Researcher: The target is SCY1-like protein 2 from Araneoidea: MQIKFFMEPAVHALQYLDVIQMKDSTHKSHFYHSLQGTLFSIPKKLWFQHVLPSLKTELQSPEVLAAALQPLLFMIEESTVEEYQNEILPVFRTVFSMPKSVQATVTLLENLDIIMKKTPKSDIKADVLPMLYSAFESTTPQIQVTKSY

The starting nanobody, numbered sequentially, is: EVQLVESGGGLVRAGGSLRLSCAASLRTSSIRIIFMGWFRQDPGKEREFVAAIYWVGSDTSYPDSVKGRFTISKDNARNAVYLQMNNLKPEDTAVYYCAVLVVDRREGTIYTYWGQGTQVTVSS

Structure prediction before any mutation:
């Protein structure tokens, strides 16, 4: 009965998430990149009840953050504004202040339109924009070096 | 990949106003501007954020030290950003730098480009 209710890729993904903390960073990153495609097979109710809680601690790890952002941003894009603000944003909010790799920063910047559209204005002001200022400072060489042609 | 041309600095008395301008020239279509802004720096000190504007939208941000006195604006058609500085104070004296944060979609990375800077001096 139970096994016939789920697509096999969806069942494997949910089972993997149950033990995600026991996997090394390389296996986690590979899984997170593949999870985005599998999310189509997982009912949205389980995104909020299973997938997102399992990602919460992973999103606090700089080593896997860039990979873990992929399924998270997919869920944000496919959620209504209400679903995003109620279910996803509380988890996503802490990402803005974390140390981030170049890859994680590029991922956020490439999806900034979605983030700016669905995020409350107070959160944009308090968390999102300060993160973007930090990106200016961390990537900036001295003026004479980066310059205009 | 990106050239920035700044103008508008100078000497002004406290309480006065200045308007800074900065235009960006993009050399390739793989470069996407994320936001433009202004920073300032006194010699021997760390660079201080002054203003930024989100390039695709209208969201702006300012630190408390300039909020209500400085206004950033843009002209997307000219790839230009402007900083209107009102009620200037001696502590606003600094070299002001235009900056642009971009994503290079071909390389999958980010870059920041900086102008040469323009001196703003506010005399008491």

Modeller: All structures and binding effects here are computational predictions, not experimental measurements.

Researcher: The first design changes the binder with R32K, Y54F and T109S. In CDR2, Y54 rests against target L112 and M116, while the other two only graze the target. What happens?

Modeller: It ranks worse, with no reliable pose to show which change is responsible. The starting nanobody remains the working design.

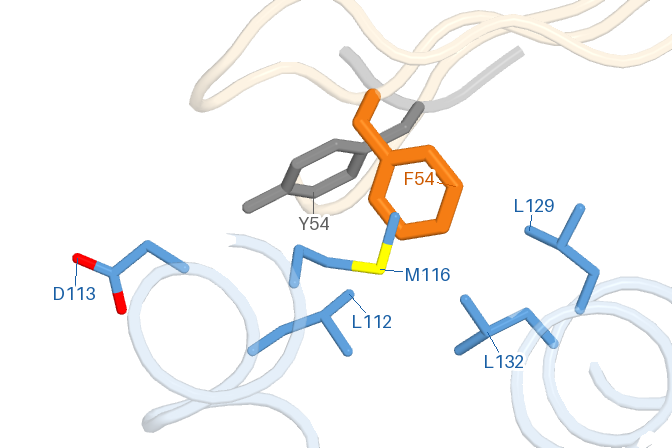
Y54F near target L112 and M116, with the old side chain gray, the new one orange and target residues blue. The close-ups each come from a single predicted structure, whose polar contacts are dashed; the text counts only contacts that most of the models share.

Researcher: What about I34T and F35T in CDR1? I34 touches target L109, and F35 meets target L132 and F136.

Modeller: The predicted effect is negative. The pose is uncertain, but small, polar threonines probably cover this hydrophobic patch poorly.

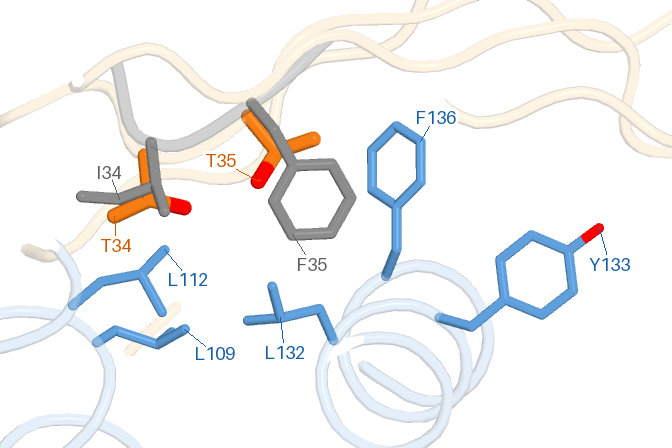
I34T and F35T near target L109, L132 and F136.

Researcher: Next come F35N, D59S and T112R. Besides F35's contacts, CDR2's D59 touches target M116, and CDR3's T112 meets target F136 and T140 and hydrogen-bonds to T139.

Modeller: That design ranks far worse and cannot be placed confidently. Losing the ring or crowding position 112 could each contribute.

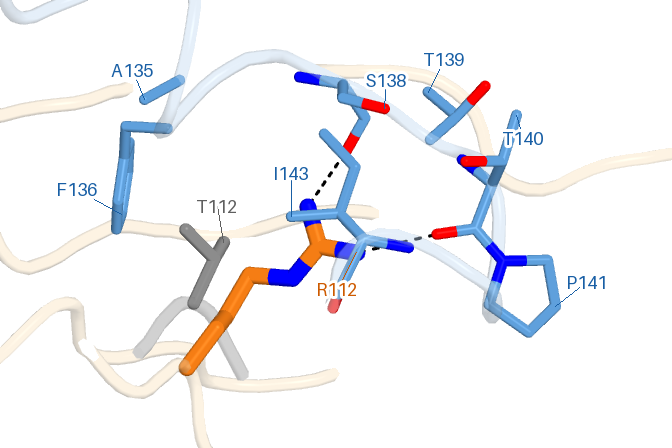
T112R near target F136, T139 and T140.

Researcher: And L101S alone? This CDR3 leucine lies against target L109 and F136.

Modeller: The modelled interaction gets much weaker. No dependable pose emerges, but serine is probably too small and polar to fill that space.

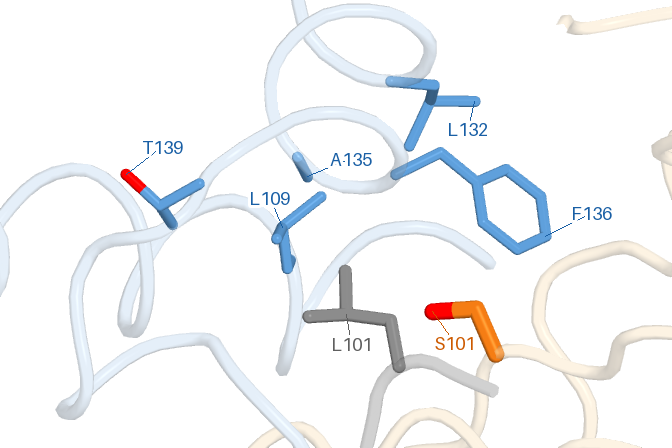
L101S near target L109 and F136.

Researcher: How do R32K and G108K fare? R32 in CDR1 brushes target D113, and G108 in CDR3 brushes target V106.

Modeller: The predicted effect is positive, and this becomes the working design. In a shifted pose, K108 forms a salt bridge with target E110 and a backbone hydrogen bond to Q103, while K32 grazes target L109 and E110. Binder T112 and Y113 also reach target Q142. The charge pairing plausibly helps, though neither change is isolated.

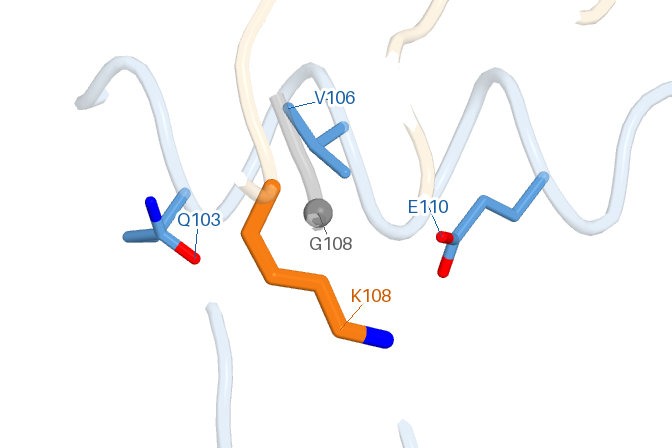
G108K near target Q103, V106 and E110.

Researcher: Now take V103S, K108P and I110L in CDR3. V103 touches target L109, K108 holds that salt bridge, and I110 contacts target T105, V106, L109 and T139.

Modeller: It ranks far worse, without a trustworthy pose. Proline removes the charge and restricts the loop, and serine gives up hydrophobic surface, so several causes are possible.

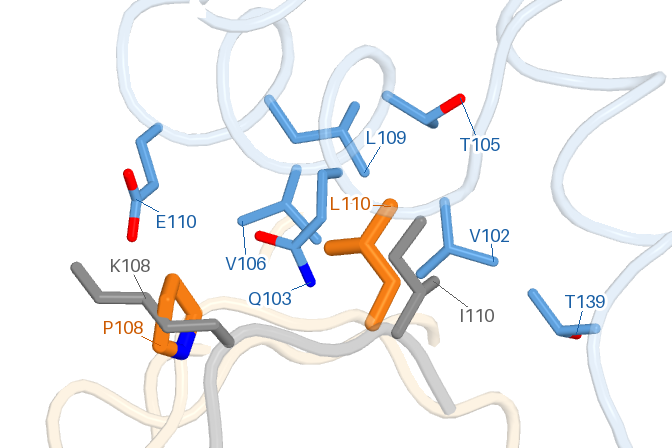
I110L and K108P, laid onto the earlier design's pose, near target V106, L109 and E110.

Researcher: What of F35D with I110P? F35 now sits among target L112, L129, L132 and F136, and I110's contacts are as before.

Modeller: The predicted effect is strongly negative. The placement is unresolved, but burying a carboxylate among hydrophobic residues is probably costly, and proline may distort CDR3.

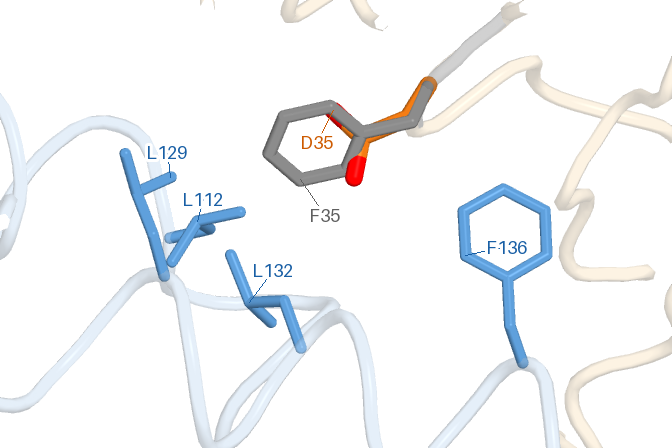
F35D, laid onto the earlier design's pose, near target L112, L129, L132 and F136.

Researcher: Then A52F, L101Y and I110V? CDR2's A52 touches target Y133, L101 now touches only target F136, and I110 still spans target T105, V106, L109 and T139.

Modeller: The modelled interaction gets much stronger, and all three carry forward. F52 meets target L129 and Y133, Y101 reaches target L109, A135 and F136, and V110 keeps only target T139. The larger rings probably fill space against the helices, although the credit cannot be divided.

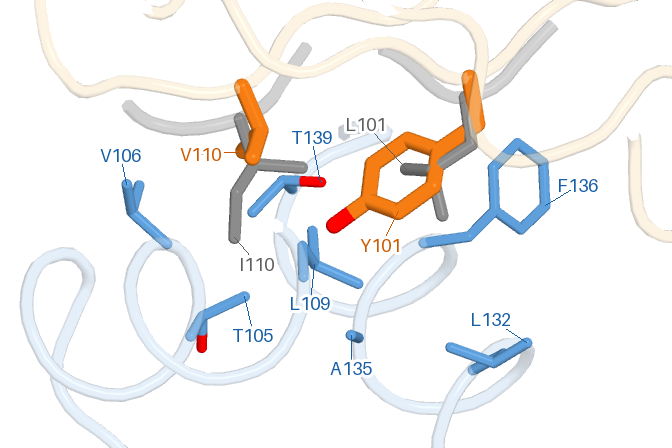
L101Y and I110V near target L109, A135, F136 and T139.

Researcher: What does Y54I do alone? The tyrosine lies against target L112 and M116.

Modeller: It ranks better and joins the working design. I54 contacts target M116 and L129, and binder V103 regains target L109. A compact aliphatic side chain may fit here better than a ring.

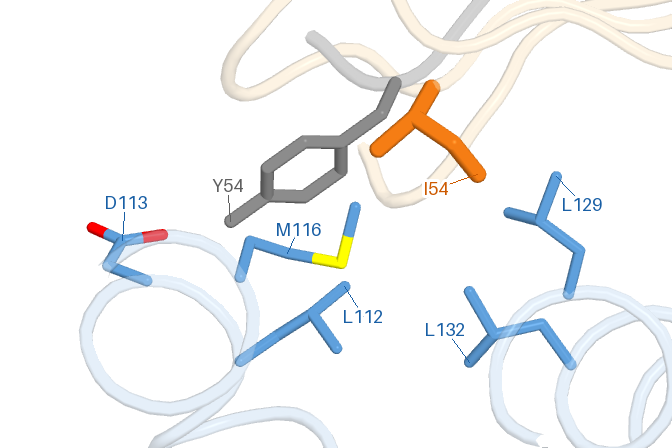
Y54I near target L112, M116 and L129.

Researcher: Consider F35Y and T112L. F35 contacts target L132 and F136, while T112 touches target F136 and hydrogen-bonds to T139.

Modeller: The modelled interaction gets weaker. The pose moves, Y35 trades target F136 for Y133, and binder Y101 also loses F136. The new leucine keeps target F136 but lacks the hydrogen bond. Either the added hydroxyl or the bulkier leucine may disturb the fit.

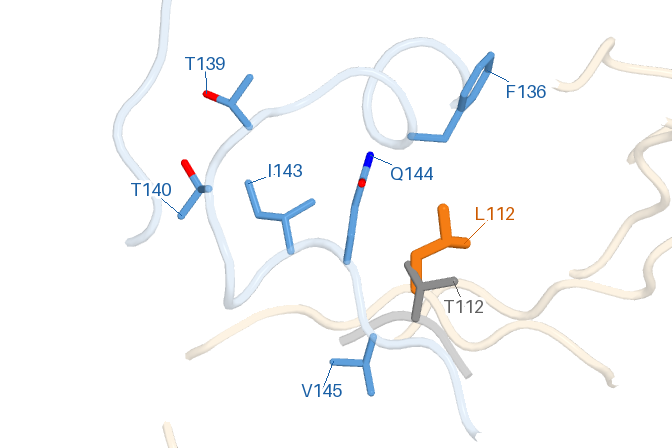
T112L near target F136, T139 and T140.

Researcher: And F35R, Y101L and K108R? Both rings touch target F136 and nearby hydrophobic residues, and K108 meets target V106 and E110.

Modeller: This design ranks worse. In an altered pose, R35 touches target F136 and hydrogen-bonds to the L132 backbone, and R108 adds hydrogen bonds to target Q103 and T107. However, L101 retains only target F136, and the binder's framework F39 loses target Y133 and F136. The polar gains apparently cannot replace the lost packing.

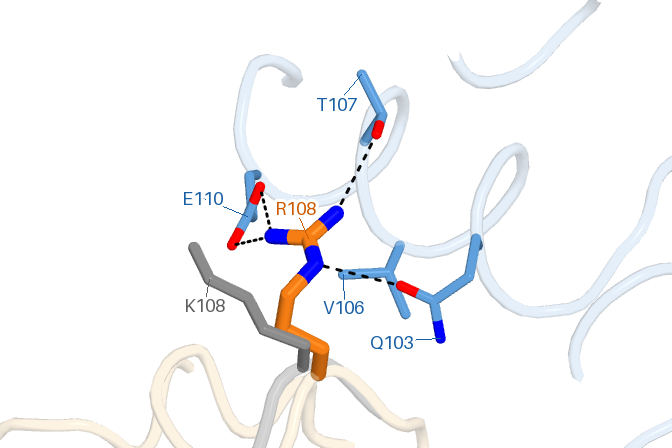
K108R near target Q103, T107 and E110.

Researcher: What follows from I34Y and V56S? I34 sits against target L109 and L112, and CDR2's V56 against target D113.

Modeller: The predicted effect is large and negative. Y34 keeps only target L109, and S56 makes no stable contact. The binder shifts, breaking salt bridges from K32 to target D113 and from D59 to target K121. Tyrosine may be too bulky, or serine too small.

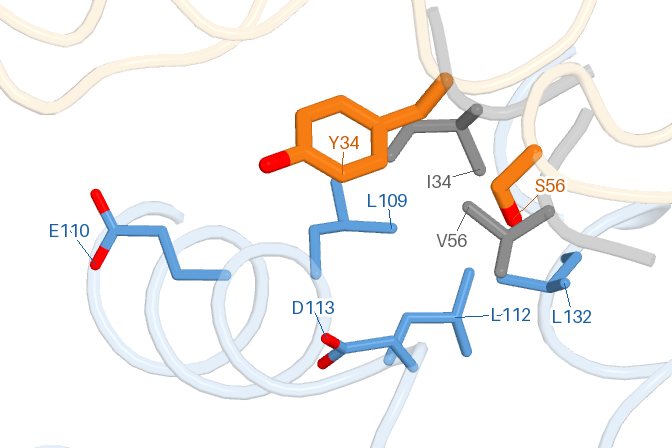
I34Y and V56S near target L109, L112 and D113.

Researcher: How about K108R by itself? The lysine touches target V106 and pairs with E110.

Modeller: The ranking is essentially unchanged, so lysine stays. Arginine keeps both contacts and adds hydrogen bonds to target Q103, suggesting that the shared positive charge matters more than the extra bonds.

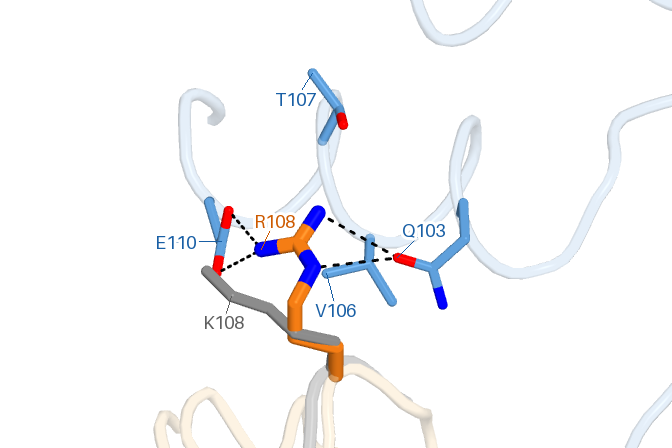
K108R near target Q103, V106 and E110.

Researcher: Suppose the changes are I34M and V56N, again starting from I34 on target L109 and L112, and V56 on target D113.

Modeller: The modelled interaction gets far weaker. N56 hydrogen-bonds to target D113, but M34 loses target L112, and binder V103 and K108 no longer touch target V106. The branched hydrophobic shape may matter at one or both changed positions.

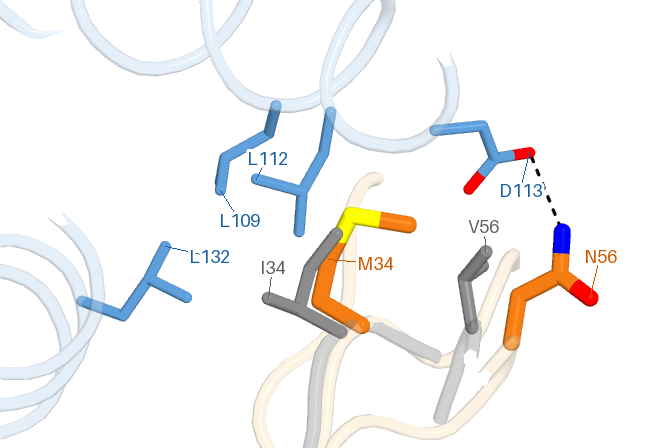
I34M and V56N near target L109, L112 and D113.

Researcher: And T112V? The threonine rests on target F136 and hydrogen-bonds to T139.

Modeller: The predicted effect is about neutral, and threonine is retained. Similarly sized valine touches both residues without that bond, so shape seems more important than the hydroxyl.

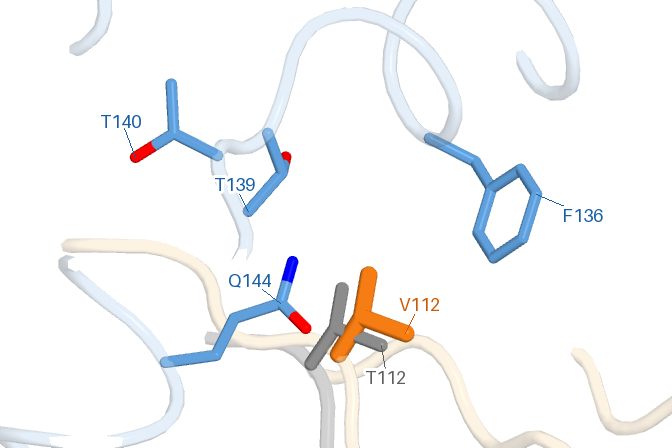
T112V near target F136 and T139.

Researcher: What about I54W with T112F? I54 contacts target M116 and L129, and T112 still meets target F136 and T139.

Modeller: It ranks far worse and yields no convincing pose. One or both rings probably overcrowd sites suited to smaller residues.

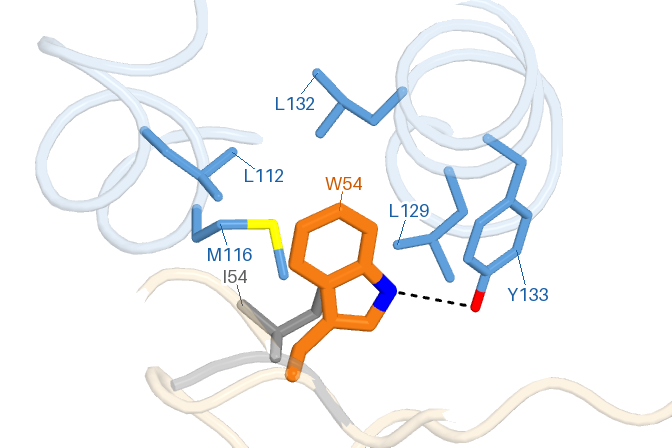
I54W near target M116, L129 and L132.

Researcher: Which design is best overall?

Modeller: The one carrying R32K, A52F, Y54I, L101Y, G108K and I110V, which ranks far better than the start and has a confidently predicted interface: EVQLVESGGGLVRAGGSLRLSCAASLRTSSIKIIFMGWFRQDPGKEREFVAFIIWVGSDTSYPDSVKGRFTISKDNARNAVYLQMNNLKPEDTAVYYCAVYVVDRREKTVYTYWGQGTQVTVSS

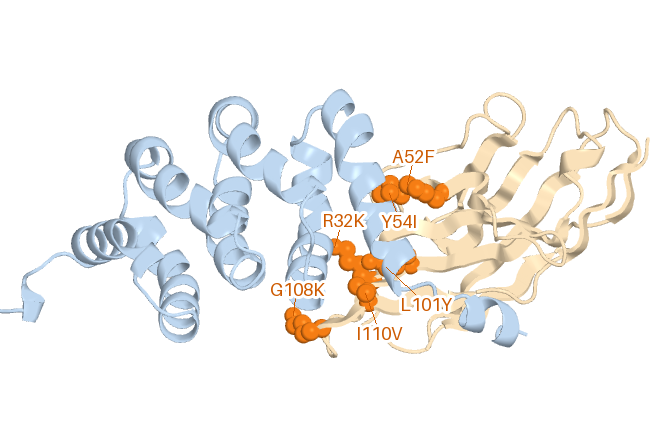
The final complex, with the target pale blue, the binder pale orange and side chains that differ from the start as orange spheres.

Researcher: What does this target want from a binder?

Modeller: The predictions favor close hydrophobic packing over target L109, L129, L132, Y133 and F136. On the binder, that means aromatics at 35, 52 and 101, supported by framework F39, F49 and W114, and branched aliphatic residues at 34, 54, 56 and 103. Position 112 suits threonine or valine, and either lysine or arginine at 108 pairs with target E110. Binder K32 and D59 complement target D113 and K121.

The predictions disfavor small polar or charged replacements in the hydrophobic core, bulky rings at 34, 54 and 112, and prolines at 108 and 110, though most of that evidence comes from combined changes. Extra hydrogen bonds are not predicted to make up for lost packing.